The target is the biotin carboxyl carrier protein of acetyl-CoA carboxylase from Lentilactobacillus.

Target sequence: MNIETVRELAKILKENQLSELTYQSGNDRLKLKRALTQPAAPSSPAAPEPAVSDEQNTINATTIGTFYSSKSPDDPPFVSIGDHIEIGDTIGIIEAMKVMNEIKADKAGTVTQILATDGQGVEFDEPLIQLA

Starting nanobody binder, numbered sequentially along the chain: QVQLVETGGGLVQAGGSLRLSCVASGGTLSDYNGGWFRQAPGKERDFVAGISRSGRKTYYQDSVKGRFTISRDNAKNTVYLQMNSLKPEDTAVYYCKAADDWSFRTDSDDGVWGRGTLVTVSS

Computed backbone of the complex, before any changes:
């Protein structure tokens, strides 16, 4: 088997859009594969920017202050990762100017990440909870 | 209705130690988070140390970490502040606070305050 035969078989593989070609002649056996490296499975064309959801799908701090995720140190958090929340649900507390202010959800969704921790200083409009 | 009384204040030389006690009456302290605050002359009242009602979580102002230890004995209805390596800048009236939410570490009208005990640290 010479190089020209291999080249012709490779050309046939490409021109017919085959992913694999097997050739056998006597003691010679040839297996040609080409990788389909294009994302041939149509990725969902509606989701080209998965990272953008952080800016658009978060519940943000309503004031500068100190964030708390629970009512008290020994209590469970208002929300946990995986929880579904509705508009108006309490998701945390910000202490500002000696006043404890509940933060209510302004969006509905499922909590995917909690971006702030107890005792953390937060700024106005800082993301606190990421939703999906 | 819970009432808090601080004791253990006094005059001490720099480098010395004091133990403050906050004793509750008219209710049980075990339902409350405890906090210690201090107010030096001409200054606002500042958070010093706090302890959750379970005792599992403690909080300290940075300037007192490693020197002060907050603790509680719920059987004695008491919160303690052990103050070691005292400095003249620790001179203040020390207040105990009890609250059932995060306000135990905030200088606000929420919760219950004691009357205070004076600590004077001389050089």
């Amino acid at each position: 088997m010479n190089i020209e035969t291999v080249r012709e078989l490779a050309k046939i593989l490409k021109e017919n859009q085959l992913s694999e070609l097997t050739y056998q002649s006597g003691n010679d056996r040839l297996k040609l594969k080409r990788a389909l490296t294009q994302p041939a499975a149509p990725s969902s064309p509606a989701a080209p920017e998965p990272a953008v959801s952080d800016e658009q799908n978060t519940i943000n701090a309503t004031t500068i202050g100190t964030f708390y995720s629970s009512k008290s140190p020994d209590d469970p958090p208002f929300v946990s990762i995986g929880d579904h929340i509705e508009i108006g649900d309490t998701i945390g507390i910000i202490e500002a100017m000696k006043v404890m202010n509940e933060i209510k959800a302004d969006k509905a969704g499922t909590v995917t990440q909690i971006l702030a921790t107890d005792g953390q200083g937060v700024e106005f409009d800082e993301p606190l909870i990421q939703l999906a | 209705q819970v009432q808090l009384v601080e004791t253990g204040g006094g005059l001490v030389q720099a480098g010395g130690s004091l133990r403050l006690s906050c004793v509750a009456s008219g209710g049980t302290l075990s339902d409350y988070n405890g906090g210690w605050f201090r107010q030096a002359p001409g200054k606002e009242r500042d958070f010093v140390a706090g302890i959750s009602r379970s005792g599992r979580k403690t909080y300290y102002q940075d300037s007192v970490k490693g020197r002060f230890t907050i603790s509680r004995d719920n059987a004695k209805n008491t919160v303690y502040l052990q103050m070691n390596s005292l400095k003249p800048e620790d001179t203040a009236v020390y207040y105990c606070k009890a609250a059932d939410d995060w306000s135990f570490r905030t200088d606000s009208d929420d919760g219950v305050w004691g009357r205070g005990t004076l600590v004077t640290v001389s050089s």

All structures and outcomes here are computed rather than measured, so read every effect on binding as a prediction.

## Step 1: positions 54 and 101

With p.Ser54Leu + p.Asp101Glu, predicted affinity is lower than for the starting design, which remains the running best. In CDR2, Leu54 keeps a backbone hydrogen bond to target Asp74 but replaces serine's side-chain bond with packing, and binder Arg53 loses its salt bridge to target Asp75. In CDR3, the longer Glu101 gains packing and a salt bridge to target Lys71, apparently too little to compensate.

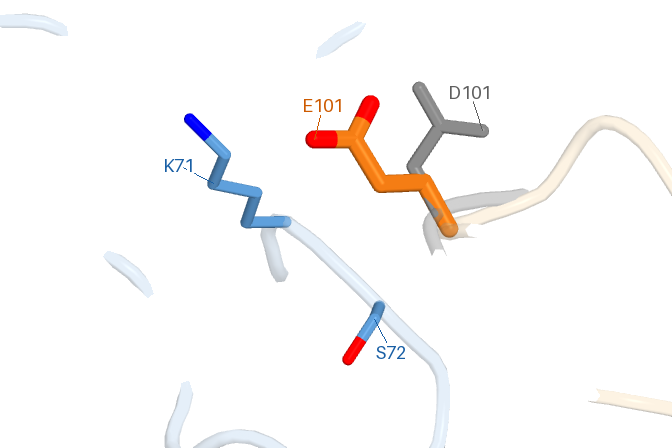
The edit p.Asp101Glu beside target Lys71 and Ser72, with the old side chain gray, the new one orange and target residues blue. Throughout, dashed lines are the polar contacts of just the one model drawn; some don't hold up in repeat predictions, and the text doesn't count them.

## Step 2: positions 53 and 106

The pair p.Arg53Ser + p.Thr106Asn ranks higher and becomes the running best. Ser53 gives up arginine's contacts with target Ser72 and Asp75 but adds a side-chain hydrogen bond to Asp74. Asn106 packs against target Glu95 and Lys98, as threonine did, and also hydrogen-bonds to Glu95 and the Lys98 backbone. Better-matched polar groups at either site could explain the gain.

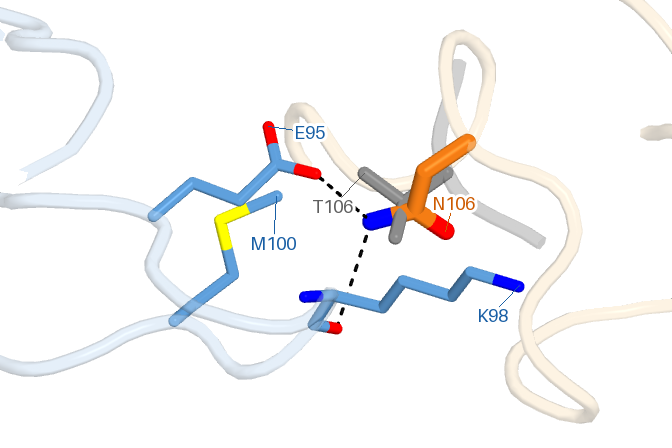
The edit p.Thr106Asn with target Glu95, Lys98 and Met100.

## Step 3: positions 52, 59 and 102

Predicted affinity is far lower with p.Ser52Tyr + p.Tyr59Val + p.Trp102Ser, and the binder cannot be placed reliably. In the running best, Trp102 lies against target Tyr68, Ser72, Pro73, Met100 and Asp118, a surface serine could hardly cover. Tyrosine may also crowd the spot where Ser52 meets target Pro73 and Asp74. Binder Tyr59 only grazes that proline.

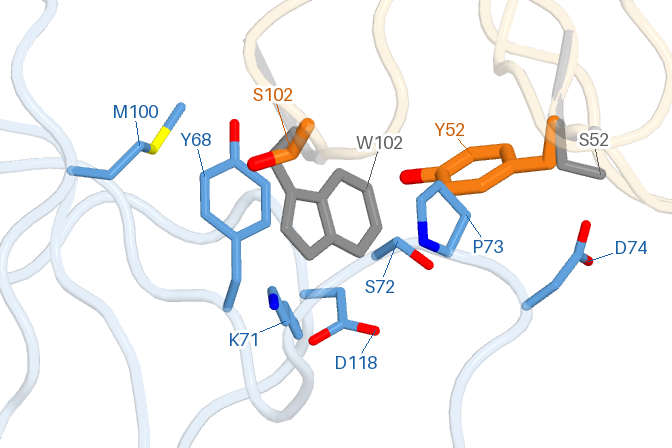
The edits p.Trp102Ser + p.Ser52Tyr, overlaid on the earlier pose near target Tyr68, Pro73, Asp74 and Met100.

## Step 4: positions 33 and 108

The variant p.Asn33Tyr + p.Ser108Gly is far inferior by the score and yields no dependable pose. Before the edits, Asn33 in CDR1 rests against target Pro73, while Ser108 only brushes target Lys98. A bulky ring may not fit beside the proline, or glycine may loosen CDR3.

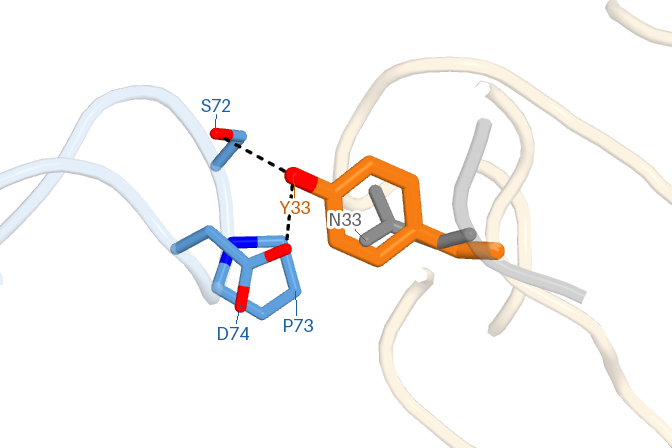
The edit p.Asn33Tyr near target Ser72, Pro73 and Asp74.

## Step 5: positions 103 and 108

Combining p.Ser103Asp + p.Ser108Ala gives a design that ranks far lower. Asp103, like serine, hardly engages target Met100. Ala108 now packs against target Lys98, but binder Asn106 loses its bond to that residue's backbone. This loss, and a charge placed near nonpolar methionine, may both contribute.

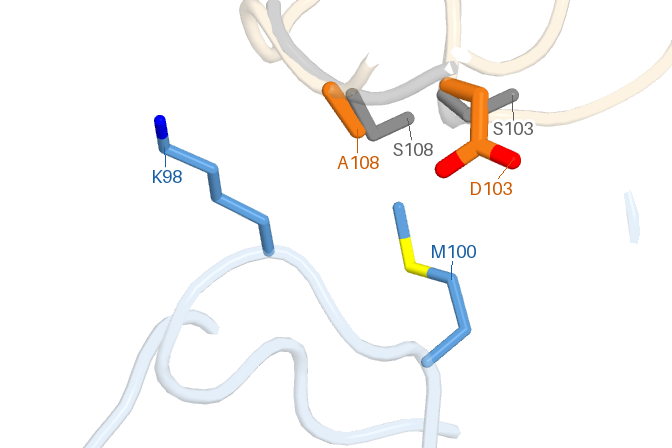
The edits p.Ser103Asp + p.Ser108Ala with target Lys98 and Met100.

## Step 6: positions 59 and 100

After p.Tyr59Leu + p.Asp100Arg, predicted affinity is lower. Leu59 loses tyrosine's faint contact with target Pro73, and Arg100 skims target Ser72 just as aspartate did. These small contact changes do not explain the result.

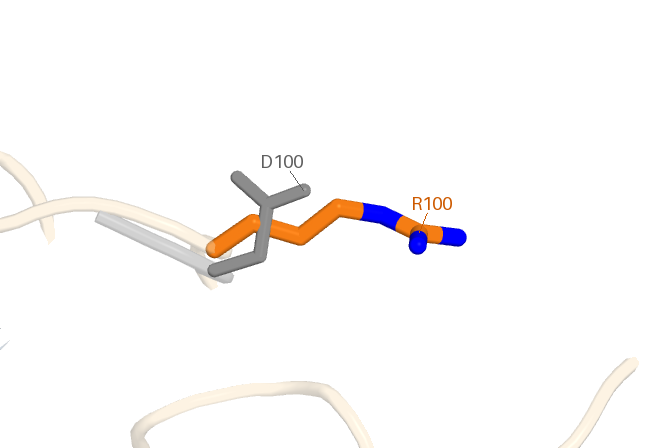
The edit p.Asp100Arg, with no target residue close enough to draw.

## Step 7: positions 52, 57 and 107

The set p.Ser52Arg + p.Lys57Arg + p.Asp107Asn ranks far lower, with an uncertain pose. In the running best, Ser52 bonds to target Asp74, Lys57 to the backbone of target Pro73, and Asp107 forms a salt bridge with target Lys98. Arginine may be too large at 52, and neutral asparagine cannot keep the charge pair.

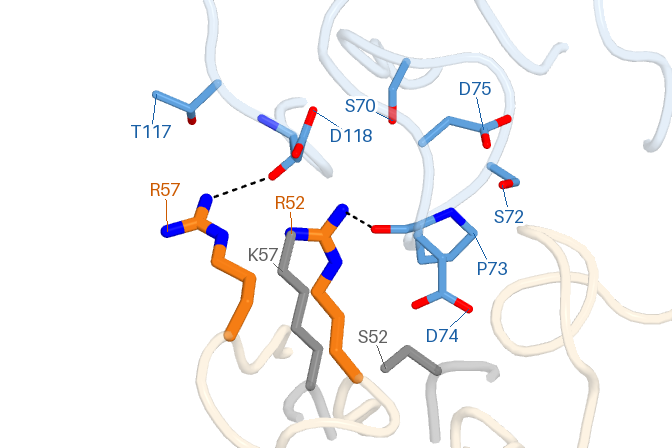
The edits p.Ser52Arg + p.Lys57Arg around target Ser72, Pro73, Asp74 and Asp118.

## Step 8: positions 103 and 105

The design with p.Ser103Tyr + p.Arg105Leu is superior by the score, and both edits carry forward. Where serine scarcely reached the target, Tyr103 packs against target Val99 and Met100 and hydrogen-bonds to the Met100 backbone. Leu105, like arginine, only brushes target Tyr68. The contacts suggest that the ring on this nonpolar strand supplies the gain, though neither edit is tested alone.

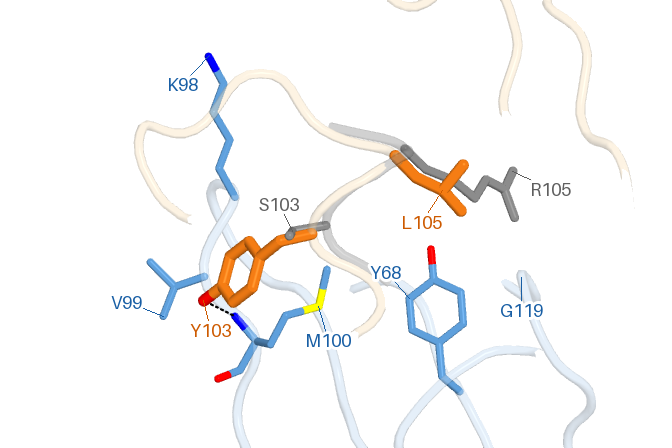
The edits p.Ser103Tyr + p.Arg105Leu with target Tyr68, Val99 and Met100.

## Step 9: positions 54, 102 and 105

For p.Ser54Arg + p.Trp102Leu + p.Leu105Tyr, predicted affinity is far lower, and no trustworthy complex emerges. Leucine is hydrophobic but lacks tryptophan's broad face and ring NH, the likely donor to the backbone of target Ser70. Removing the Ser54 hydroxyl from target Asp74, or enlarging residue 105 beside target Tyr68, could also matter.

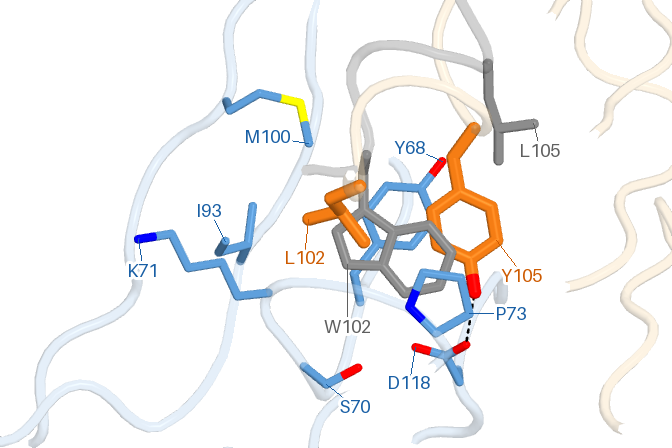
The edits p.Trp102Leu + p.Leu105Tyr among target Tyr68, Ser70, Pro73 and Met100.

## Step 10: positions 54, 56 and 100

With p.Ser54Gly + p.Arg56Gln + p.Asp100Glu, the design ranks far lower and has no reliable placement. The edits remove both the Ser54 hydroxyl and the Arg56 charge that engage target Asp74, plausibly undermining CDR2. Binder Asp100 had only marginal contact with target Ser72.

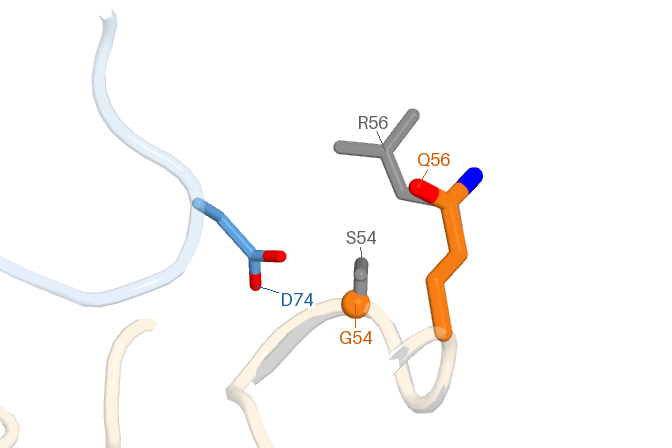
The edits p.Ser54Gly + p.Arg56Gln, overlaid on the earlier pose beside target Asp74.

## Step 11: positions 53 and 106

By the score, p.Ser53Arg + p.Asn106Ile is far inferior, and its pose is unresolved. Arg53 was accommodated in the starting design, so suspicion falls more on Ile106, whose side chain cannot reproduce asparagine's hydrogen bonds to target Glu95 and Lys98. Losing the Ser53 hydroxyl at target Asp74 may add to the cost.

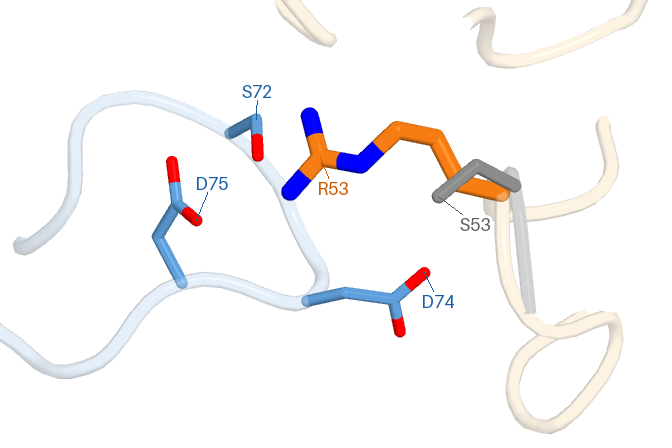
The edit p.Ser53Arg, overlaid on the earlier pose near target Ser72, Asp74 and Asp75.

## Step 12: positions 54 and 105

The edits p.Ser54Asn + p.Leu105Pro give far lower predicted affinity and no convincing pose. Asparagine is polar but may miss the geometry with which Ser54 bonds to target Asp74. Leu105 has little contact to lose, so any harm from proline probably comes through constraining the CDR3 backbone.

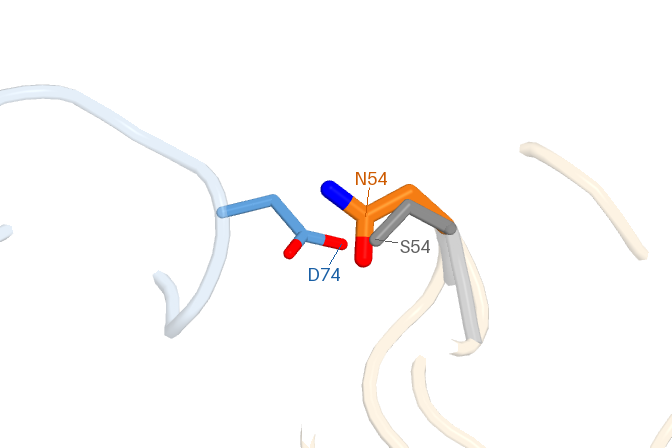
The edit p.Ser54Asn, overlaid on the earlier pose beside target Asp74.

## Step 13: positions 100 and 106

The variant p.Asp100Asn + p.Asn106His ranks far lower. His106 packs against target Tyr68 and Glu95 and bonds to Tyr68, but loses asparagine's bonds to Glu95 and the Lys98 backbone. Binder Tyr103 and Asp107 also lose packing against target Val99 and Lys98, respectively, suggesting that the ring disturbs the loop's fit. Binder position 100 stays peripheral.

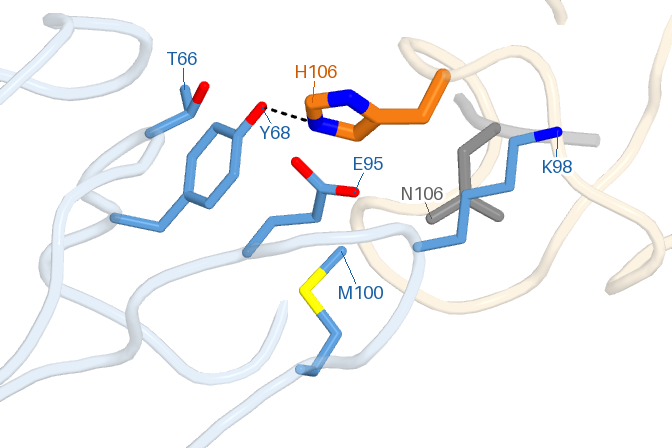
The edit p.Asn106His with target Tyr68, Glu95 and Lys98.

## Step 14: positions 56 and 103

Predicted affinity is lower with p.Arg56Lys + p.Tyr103Ile. Lys56 keeps the positive charge but not the salt bridge to target Asp74. Ile103 still packs against target Met100, yet loses the bond to its backbone and the contact with target Val99. Either edit could be responsible.

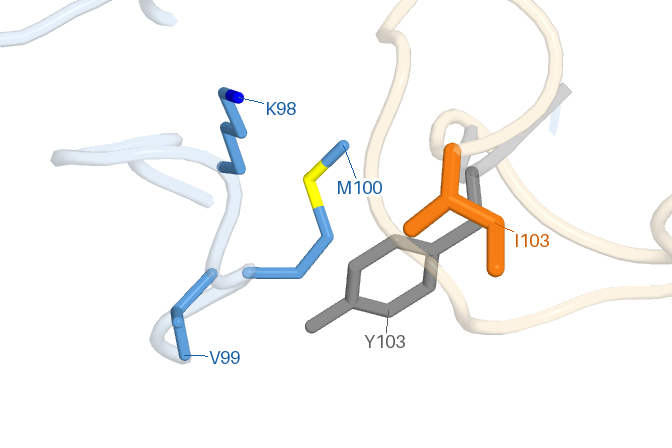
The edit p.Tyr103Ile beside target Lys98, Val99 and Met100.

## Step 15: positions 28, 56 and 101

The set p.Thr28Ala + p.Arg56Lys + p.Asp101Gly ranks higher and becomes the running best. Residue 28 in CDR1 makes no lasting target contact in either form, and Gly101, like aspartate, only skirts target Lys71, Ser72 and Pro73. Binder Leu105 now packs against target Tyr68, perhaps because glycine lets CDR3 settle. Lys56 again forfeits the salt bridge, which suggests that this bridge is dispensable and that replacing Tyr103 was the costlier edit in step 14.

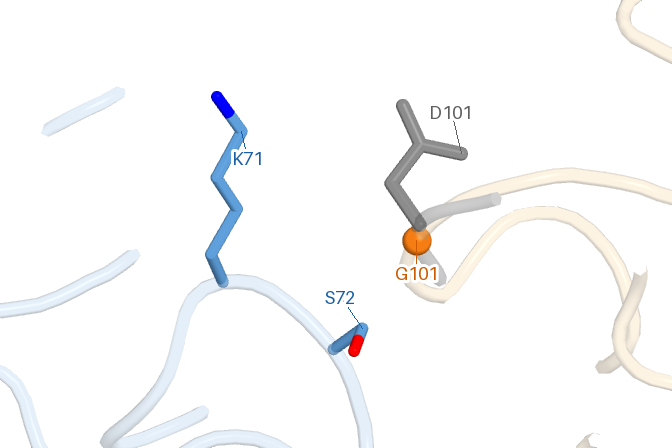
The edit p.Asp101Gly near target Lys71 and Ser72.

## Step 16: positions 53 and 103

The pair p.Ser53Gly + p.Tyr103His is inferior by the score. Gly53 keeps only the backbone bond to target Asp74, and His103 packs against target Met100 without bonding to it. At target Lys98, binder Asn106 loses its bond and Asp107 its packing. New contacts, from Trp102 to the backbone of target Lys71 and from Ser108 to target Lys98, seem insufficient in exchange.

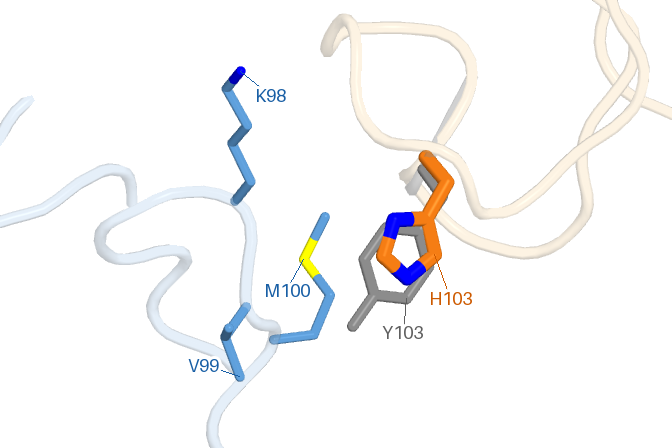
The edit p.Tyr103His with target Lys98, Val99 and Met100.

## Step 17: positions 101 and 103

With p.Gly101Val + p.Tyr103Met, predicted affinity is far lower. Met103 lies against target Lys98 and Met100 but lacks tyrosine's hydrogen bond. Val101 remains at the margin, while binder Ser52, Leu105 and Asn106 lose packing against target Pro73, Tyr68 and Glu95, respectively. Such scattered losses suggest a shifted fit, possibly from branched valine stiffening the loop.

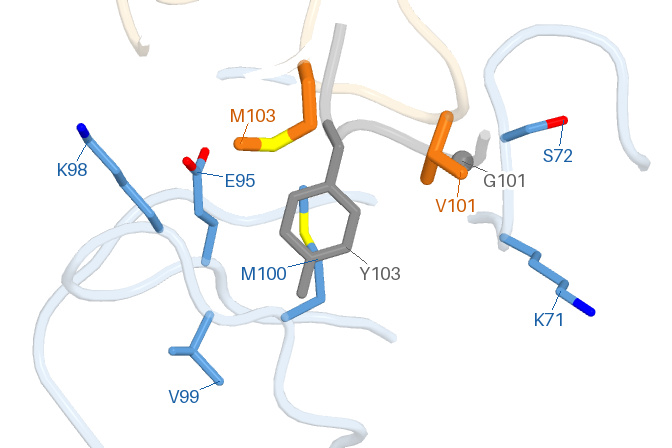
The edits p.Gly101Val + p.Tyr103Met near target Lys71, Ser72, Lys98 and Met100.

## Step 18: positions 52, 105 and 106

The combination p.Ser52Lys + p.Leu105Tyr + p.Asn106Tyr ranks far lower and cannot be positioned with confidence. Each edit enlarges a residue already in contact: Ser52 with target Pro73 and Asp74, Leu105 with target Tyr68, and Asn106 with target Glu95 and Lys98. Crowding is plausible, though no single edit can be blamed.

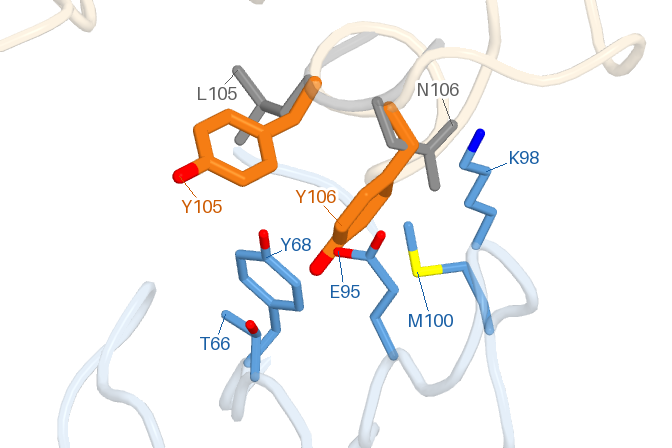
The edits p.Leu105Tyr + p.Asn106Tyr, overlaid on the earlier pose near target Tyr68, Glu95 and Lys98.

## What the predictions favor

The overall best is the design from step 15, which ranks far higher than the start and has a confidently modeled interface. It carries p.Thr28Ala + p.Arg53Ser + p.Arg56Lys + p.Asp101Gly + p.Ser103Tyr + p.Arg105Leu + p.Thr106Asn.

Final sequence: QVQLVETGGGLVQAGGSLRLSCVASGGALSDYNGGWFRQAPGKERDFVAGISSSGKKTYYQDSVKGRFTISRDNAKNTVYLQMNSLKPEDTAVYYCKAADGWYFLNDSDDGVWGRGTLVTVSS

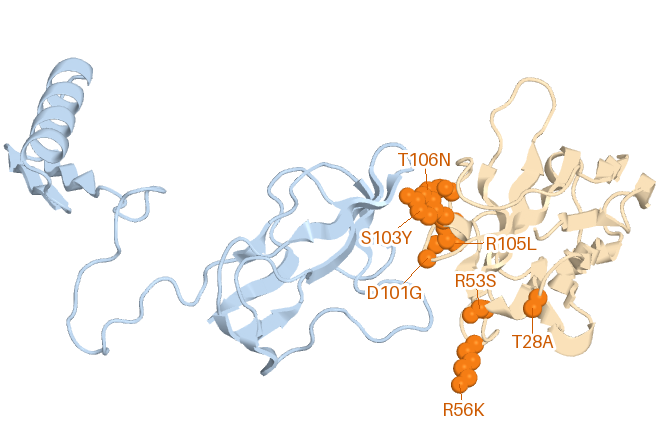
The whole final complex, with the target pale blue, the binder pale orange and side chains that differ from the start as orange spheres.

Because edits always come in groups, preferences at single positions are inferences. At the target loop bearing Pro73 and Asp74, the predictions favor small hydrogen-bond donors: binder Ser52, Ser53 and Ser54 all bond to the aspartate, while binder Asn33, Ser52, Lys57 and Phe104 pack around the proline. A broad aromatic side chain, binder Trp102, connects this loop to target Tyr68 and Met100.

Along the target's strands, they favor packing combined with specific polar contacts. That means tyrosine at binder position 103 for target Met100 and its backbone, leucine at 105 for target Tyr68, asparagine at 106 for target Glu95 and the Lys98 backbone, and a negative charge at 107 for target Lys98. Glycine at 101 may help this segment fit.

The predictions argue against adding bulk at binder positions 33 and 52, replacing the CDR2 serines, shrinking Trp102, or trading Tyr103 or Asn106 for residues that pack without keeping the same hydrogen bonds. A salt bridge alone is a poor guide: a design can gain one and rank lower, or lose one and rank higher.